Student: The target is a pyridoxamine 5'-phosphate oxidase family protein from Candidatus Binatus sp., possibly just one domain of it.

Target sequence: MATWNELETDAPDIAAAGRQMLYQFGVGLAFLATLRKDGAPRLHPVCPTIVDGRLYALIGPSPKRGDLKRDGRYALHTFPPVDVDDEFLVMGRAEFIDDKTIEEKVRNDCVSRGMTSTGDDLPFEFRIESVMHAKYPGGHGTWPPKYSIWKSS

Starting minibinder: MLSDEEIDEIVKKLIDANRDYLKKQKKNPSKVNFVLALMNGEAIREYKKLKKSKGMDGKVSEEELRKIAQKVLERFEKL

The predicted pose of the binder on its target:
Amino acid sequence: MATWNELETDAPDIAAAGRQMLYQFGVGLAFLATLRKDGAPRLHPVCPTIVDGRLYALIGPSPKRGDLKRDGRYALHTFPPVDVDDEFLVMGRAEFIDDKTIEEKVRNDCVSRGMTSTGDDLPFEFRIESVMHAKYPGGHGTWPPKYSIWKSS
Amino acid sequence: MLSDEEIDEIVKKLIDANRDYLKKQKKNPSKVNFVLALMNGEAIREYKKLKKSKGMDGKVSEEELRKIAQKVLERFEKL
Repeated sequence: MATWNELETDAPDIAAAGRQMLYQFGVGLAFLATLRKDGAPRLHPVCPTIVDGRLYALIGPSPKRGDLKRDGRYALHTFPPVDVDDEFLVMGRAEFIDDKTIEEKVRNDCVSRGMTSTGDDLPFEFRIESVMHAKYPGGHGTWPPKYSIWKSS
Repeated sequence: MLSDEEIDEIVKKLIDANRDYLKKQKKNPSKVNFVLALMNGEAIREYKKLKKSKGMDGKVSEEELRKIAQKVLERFEKL
């Protein structure tokens, strides 16, 4: 599995597109899919961010935090842009980062982008197994998209 | 980039139009950052429109995104 920086190095155009779509609302924004204890899916918005070449999110007390601590498998999908149908999907494994220095760096970056923080959210690193970028070159409502896929070695 | 005053006017108008809703969401830690992101999206849309009306490119840089988001957050926190 890879960091965001390794994705940028290997597939700079995919990484640039993904970064643009993650941050299109100022703060990072994506849907996060996690696995419940019984294996059923859970889906909620989350505010991911890229700090020091790694993909993080601060996650407050919630069922999805328990999901990730038990089983780190995730999918992150961007919100649709207002004027295009393009998509960006990240899949891999998330890990709780029990490090106060990293926590503070991630929190400071999130706040700098316009996020609030209650102090009881915790940093998770989202290690990357695969990425898919769907671009719609014909514009809104057209089909098919052009897919670009990257997988970590 | 539009001026600080132009950005602040966009944000102020948006926040004022949604004051009661935003006050309620301020107390909801599970949704507050999602709500801020949506407010940012609306401010960014108005920002793009104003840039285009002045004959500028409608693209928004990371610096512009950060500035808009910070002004939204500043006014939100004062509610």

Tutor: Every structure and binding outcome here comes from computation, and none is measured.

Student: Does F34→M/E62→R enhance the binder's predicted binding?

Tutor: No, it sharply reduces it, leaving no trustworthy pose. In the starting design, F34 on helix 2 rests against the target's hydrophobic L29, P45 and F79, while E62 on helix 3 forms salt bridges with target R19 and R113. Losing the ring or reversing the charge could each hurt, and this design cannot separate them.

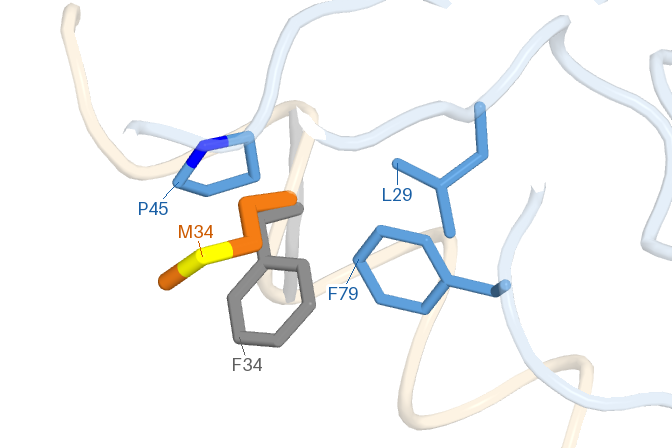
F34→M beside target L29, P45 and F79, with the old side chain gray, the new one orange and target residues blue. Throughout, dashed lines are the polar contacts of just the one model drawn; the text follows the consensus of the predictions, so the two can differ.

Student: Is N33→L/I44→L favourable or unfavourable?

Tutor: Strongly unfavourable in the prediction, with no reliable placement. On helix 2, N33 lies against target M115 and hydrogen-bonds to T116, including its backbone, while I44 touches target F25. Leucine's side chain cannot hydrogen-bond, so I suspect position 33, though neither swap is isolated.

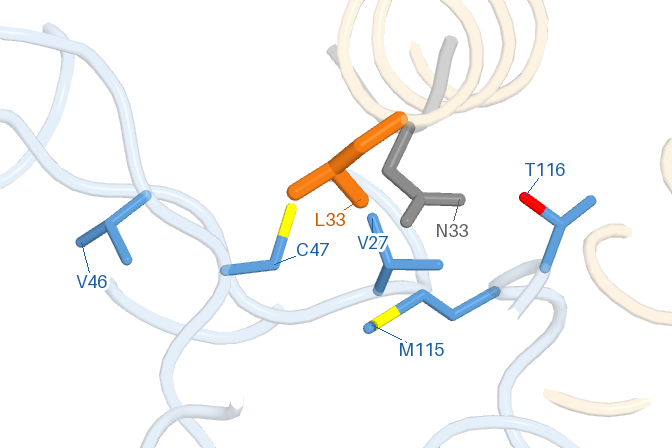
N33→L, overlaid on the earlier pose, with target V27, V46, C47, M115 and T116.

Student: How does R66→K/L73→I change binding?

Tutor: It leaves predicted binding about as is. On helix 3, lysine loses R66's salt bridge to target D109 and hydrogen bond to S112, but still lies along the like-charged R113. Isoleucine extends L73's contact with target G114 to M115 and T116. These changes may cancel, or each may matter little, and the start remains the running best.

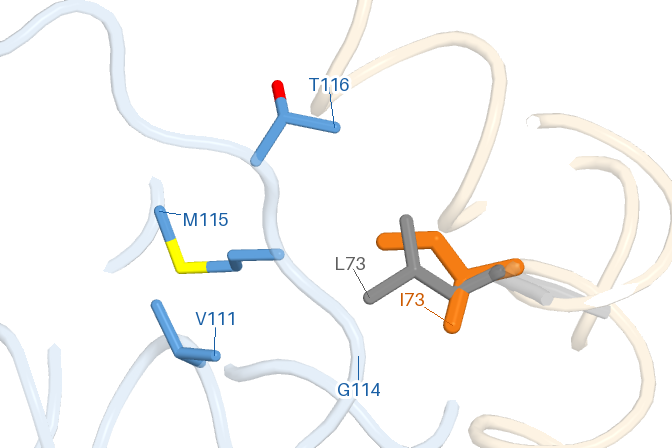
L73→I with target V111, G114, M115 and T116.

Student: Does E62→R alone improve recognition of the target?

Tutor: No, predicted recognition worsens. The salt bridges give way to a positive charge beside target R19 and R113, so repulsion is the likely cause. Binder R66 and Q70 also lose some contacts nearby. The drop is smaller than with F34→M included, suggesting that methionine added to that loss.

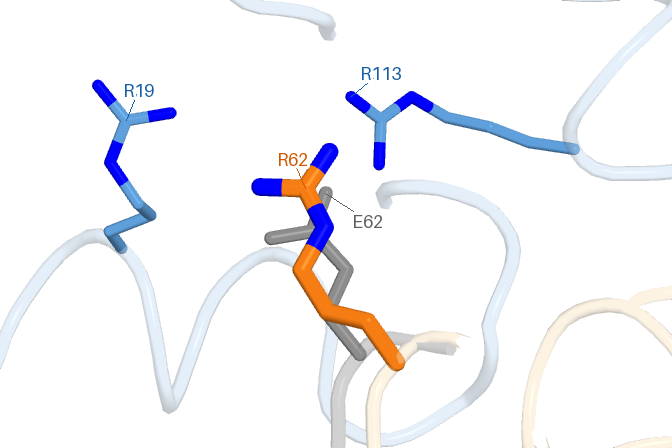
E62→R with target R19 and R113.

Student: Does N33→T enhance binding?

Tutor: No, it reduces predicted binding. Threonine keeps a hydrogen bond to target T116 but loses the one to its backbone, along with the M115 contact. Binder F34 also slips off target L29. Being polar seems insufficient here, and asparagine's longer reach probably matters.

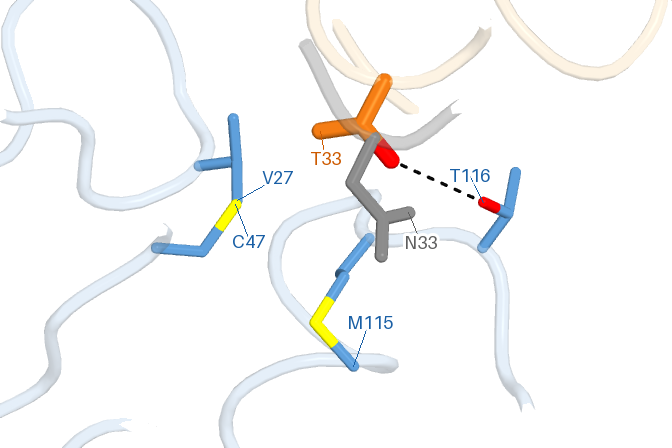
N33→T with target V27, C47, M115 and T116.

Student: Is E62→D favourable or unfavourable?

Tutor: Neither; it looks neutral in the model. The shorter aspartate gives up target R19 but still pairs with R113. Set beside the arginine result, this suggests that charge matters more than length. The running best keeps E62.

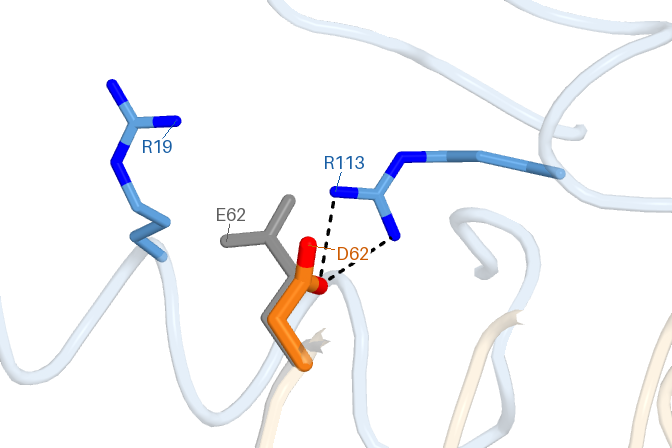
E62→D with target R19 and R113.

Student: What does E74→D do to binding?

Tutor: Predicted binding stays about the same, and the swap is not kept. Neither acid at this helix 3 position has a lasting target contact. Binder Q70 loses its hydrogen bonds to the backbone of target V111 and S112, so those appear dispensable.

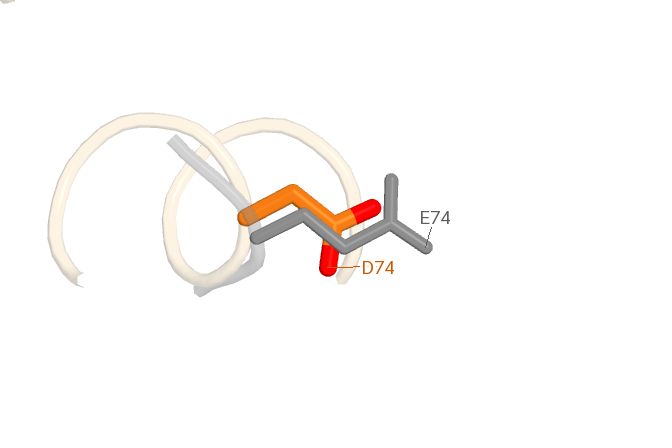
E74→D, with no target residue near enough to draw.

Student: Does N40→R confer better recognition?

Tutor: No, predicted recognition becomes far worse. N40, on helix 2, hydrogen-bonds to the backbone of target F25, whereas the arginine design has no dependable pose. A long, charged side chain may not fit where a compact amide meets that loop.

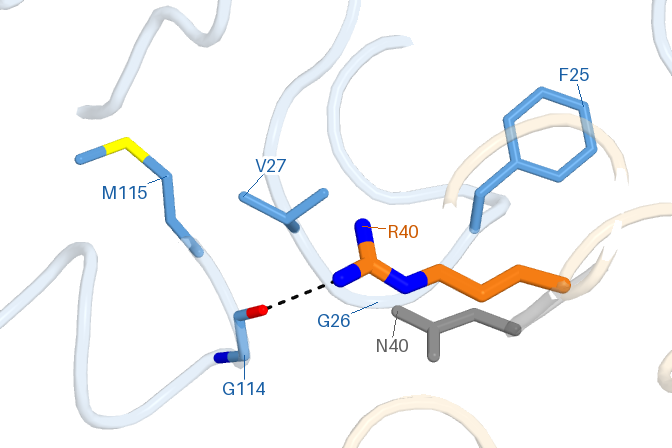
N40→R with target F25, G26, V27, G114 and M115.

Student: Does N33→H/F34→L enhance binding?

Tutor: No, predicted binding falls steeply, and the model cannot place the binder with confidence. Histidine may fail to reproduce asparagine's hydrogen bonds to target T116, and leucine offers less surface to target L29, P45 and F79. Either could be responsible.

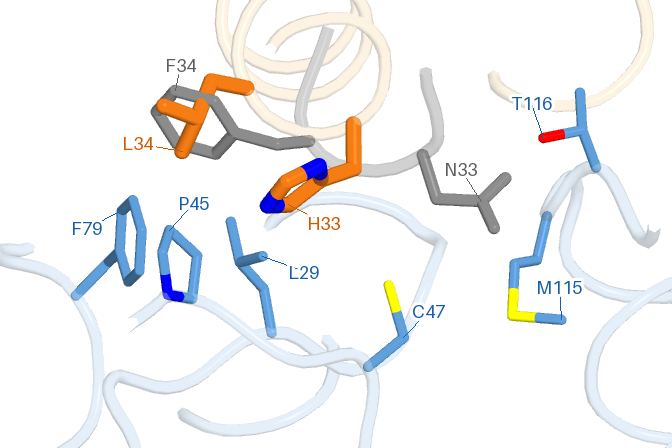
N33→H/F34→L with target L29, P45, C47, F79, M115 and T116.

Student: Is L73→R favourable or unfavourable?

Tutor: Favourable, by prediction. Leucine touches only target G114. Arginine keeps that contact, also lies against V111 and T116, and hydrogen-bonds to the backbone of V111 and M115. Its long stem and hydrogen-donating tip plausibly suit a stretch offering backbone carbonyls. Binder V32 also gains contact with target T116, although E62 lets go of target R19 and Q70 of target V111. This becomes the running best, so R73 carries forward.

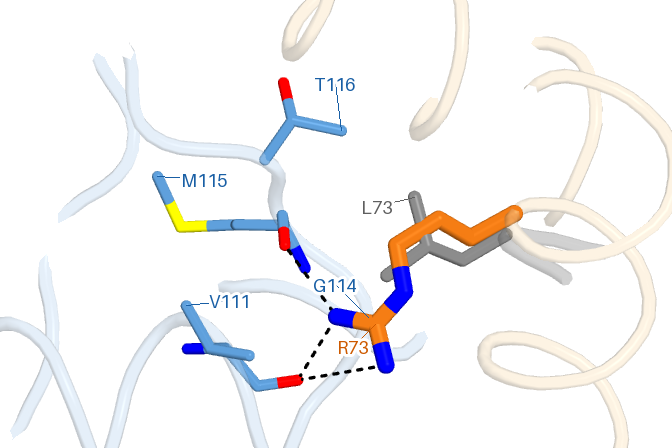
L73→R with target V111, G114, M115 and T116.

Student: How does F34→D change binding?

Tutor: It badly erodes predicted binding. Aspartate touches target P45 but loses L29 and F79. It also puts a charge against a hydrophobic patch, where shedding water is probably costly.

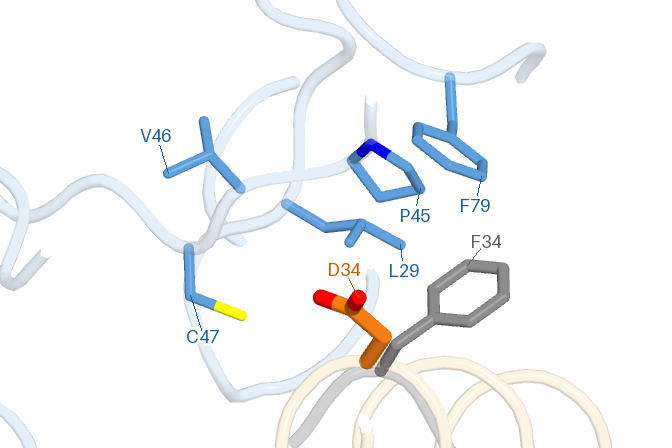
F34→D with target L29, P45, V46, C47 and F79.

Student: Does F34→L improve recognition?

Tutor: No; predicted recognition is essentially unaffected, and F34 stays. Leucine, like aspartate, retains only target P45, so aspartate's penalty probably comes from its charge more than from lost contacts. This also casts suspicion on histidine in N33→H/F34→L, though that design lacked R73.

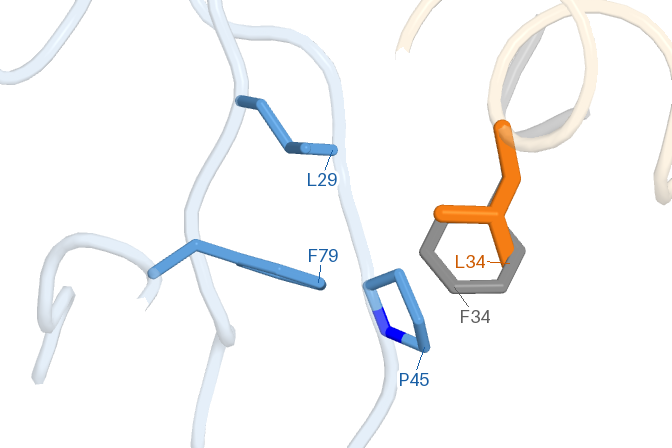
F34→L with target L29, P45 and F79.

Student: Does A37→L/I44→L enhance binding?

Tutor: No, it greatly reduces predicted binding, and no credible pose emerges. The small A37, on helix 2, sits against target L29, where leucine might crowd the interface. But I44→L, at the contact with target F25, features in both this loss and the N33→L one, so it could be at fault too.

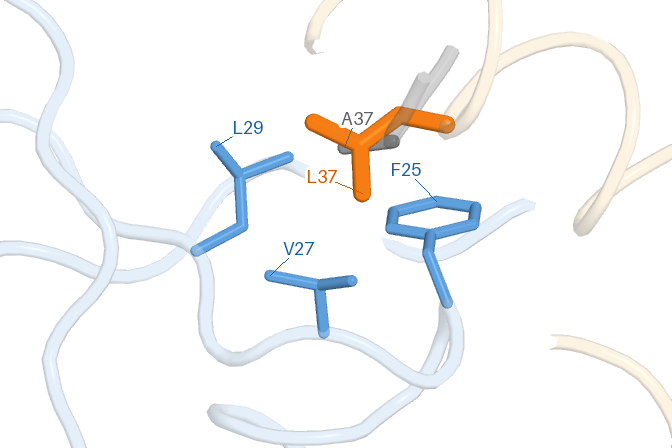
A37→L with target F25, V27 and L29.

Student: Is L65→M/A69→G favourable or unfavourable?

Tutor: Neither; the prediction is roughly level, so neither swap is kept. On helix 3, L65 only grazes target Y23, Q24 and G26, while methionine settles against G26. Glycine loses A69's faint contact with that same residue. Elsewhere, binder L36 meets target M115 and T116, and R66 pairs with target D109, but N40 loses its hydrogen bond to target F25. The gains and losses may balance.

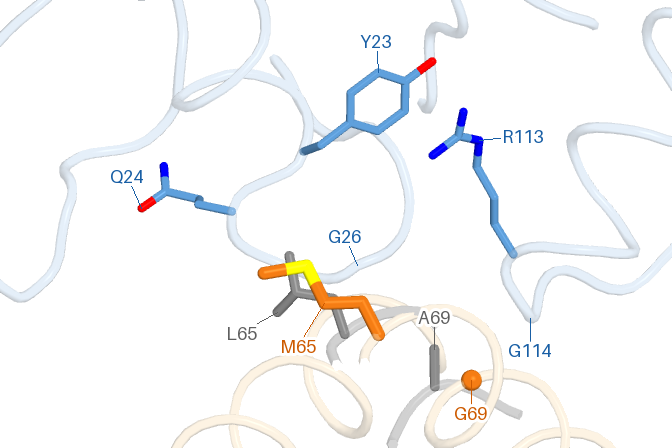
L65→M/A69→G with target Y23, Q24, G26, R113 and G114.

Student: How does L14→V/E77→L change binding?

Tutor: It boosts predicted binding, and both swaps join the running best. The contacts don't explain why. Position 14, on helix 1, has no persistent target contact, and position 77, on helix 3, only brushes target T116 before and after. An effect on the binder's own fold is possible, but neither swap can take the credit alone.

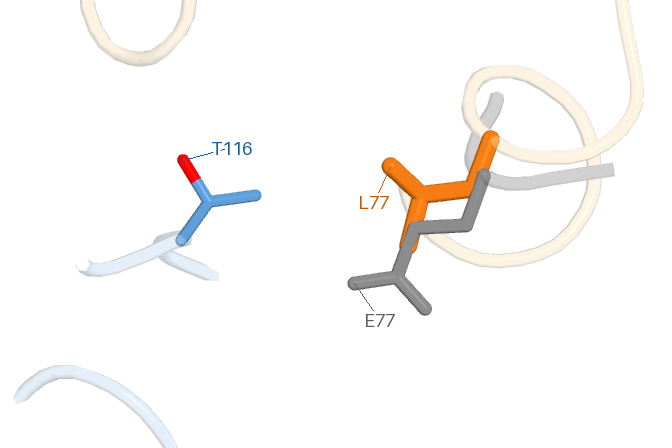
E77→L with target T116.

Student: Does A69→G by itself improve recognition?

Tutor: No, predicted recognition worsens. Glycine again loses the light touch on target G26, and binder N40 again loses its bond to target F25. Binder K48 also parts from target D83, and R73 loses its hydrogen bond to target V111. New contacts from binder L36, R66 and F76 apparently don't compensate. Glycine may loosen helix 3; L65→M perhaps offset that earlier, though the background differed too.

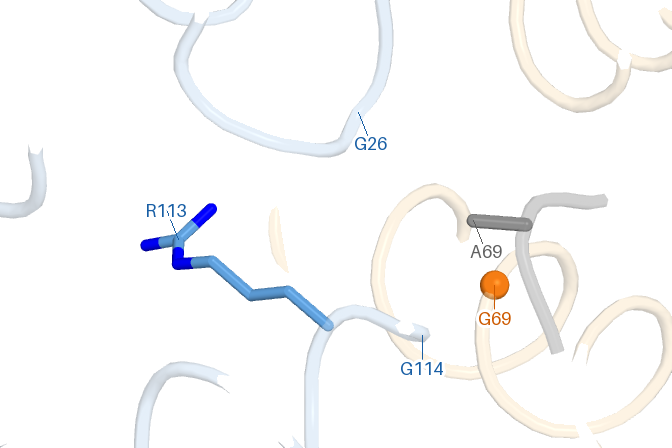
A69→G with target G26, R113 and G114.

Student: Which design is best overall?

Tutor: The one carrying L14→V/L73→R/E77→L, which has a confidently modelled interface and is predicted to bind far better than the start.

Its sequence: MLSDEEIDEIVKKVIDANRDYLKKQKKNPSKVNFVLALMNGEAIREYKKLKKSKGMDGKVSEEELRKIAQKVRERFLKL

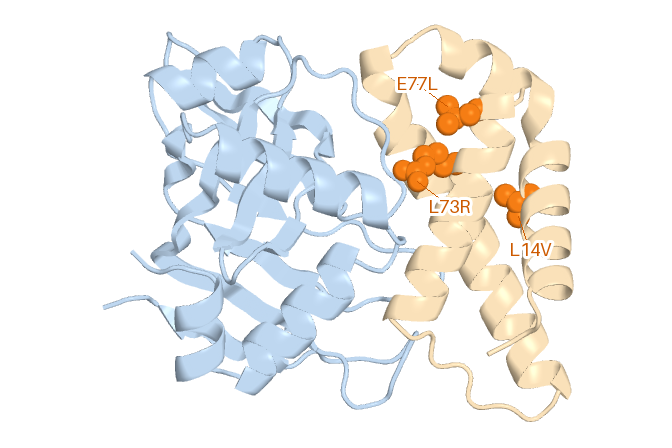
The final complex, with the target pale blue, the binder pale orange and side chains that differ from the start as orange spheres.

Student: What does this target want from a binder?

Tutor: The predictions favour hydrogen bonds to its backbone, supported by hydrophobic contact and complementary charge. On binder helix 2, that means asparagine at 33 for target T116, asparagine at 40 for target F25, and phenylalanine or leucine at 34 for the patch around target P45. A37 and I44 are safest left alone, though neither is changed singly. In the final model, binder R45 also rests on target V82, and K48 pairs with target D83.

On helix 3, they favour an acid at 62 facing target R113, alanine at 69, and arginine at 73 reaching the backbone of target V111 and M115. Positions 66 and 74 seem to tolerate conservative swaps, and V14 and L77 are supported only as a pair. They disfavour replacing N33, an acid at 34, arginine at 40 or 62, and a lone swap to glycine at 69.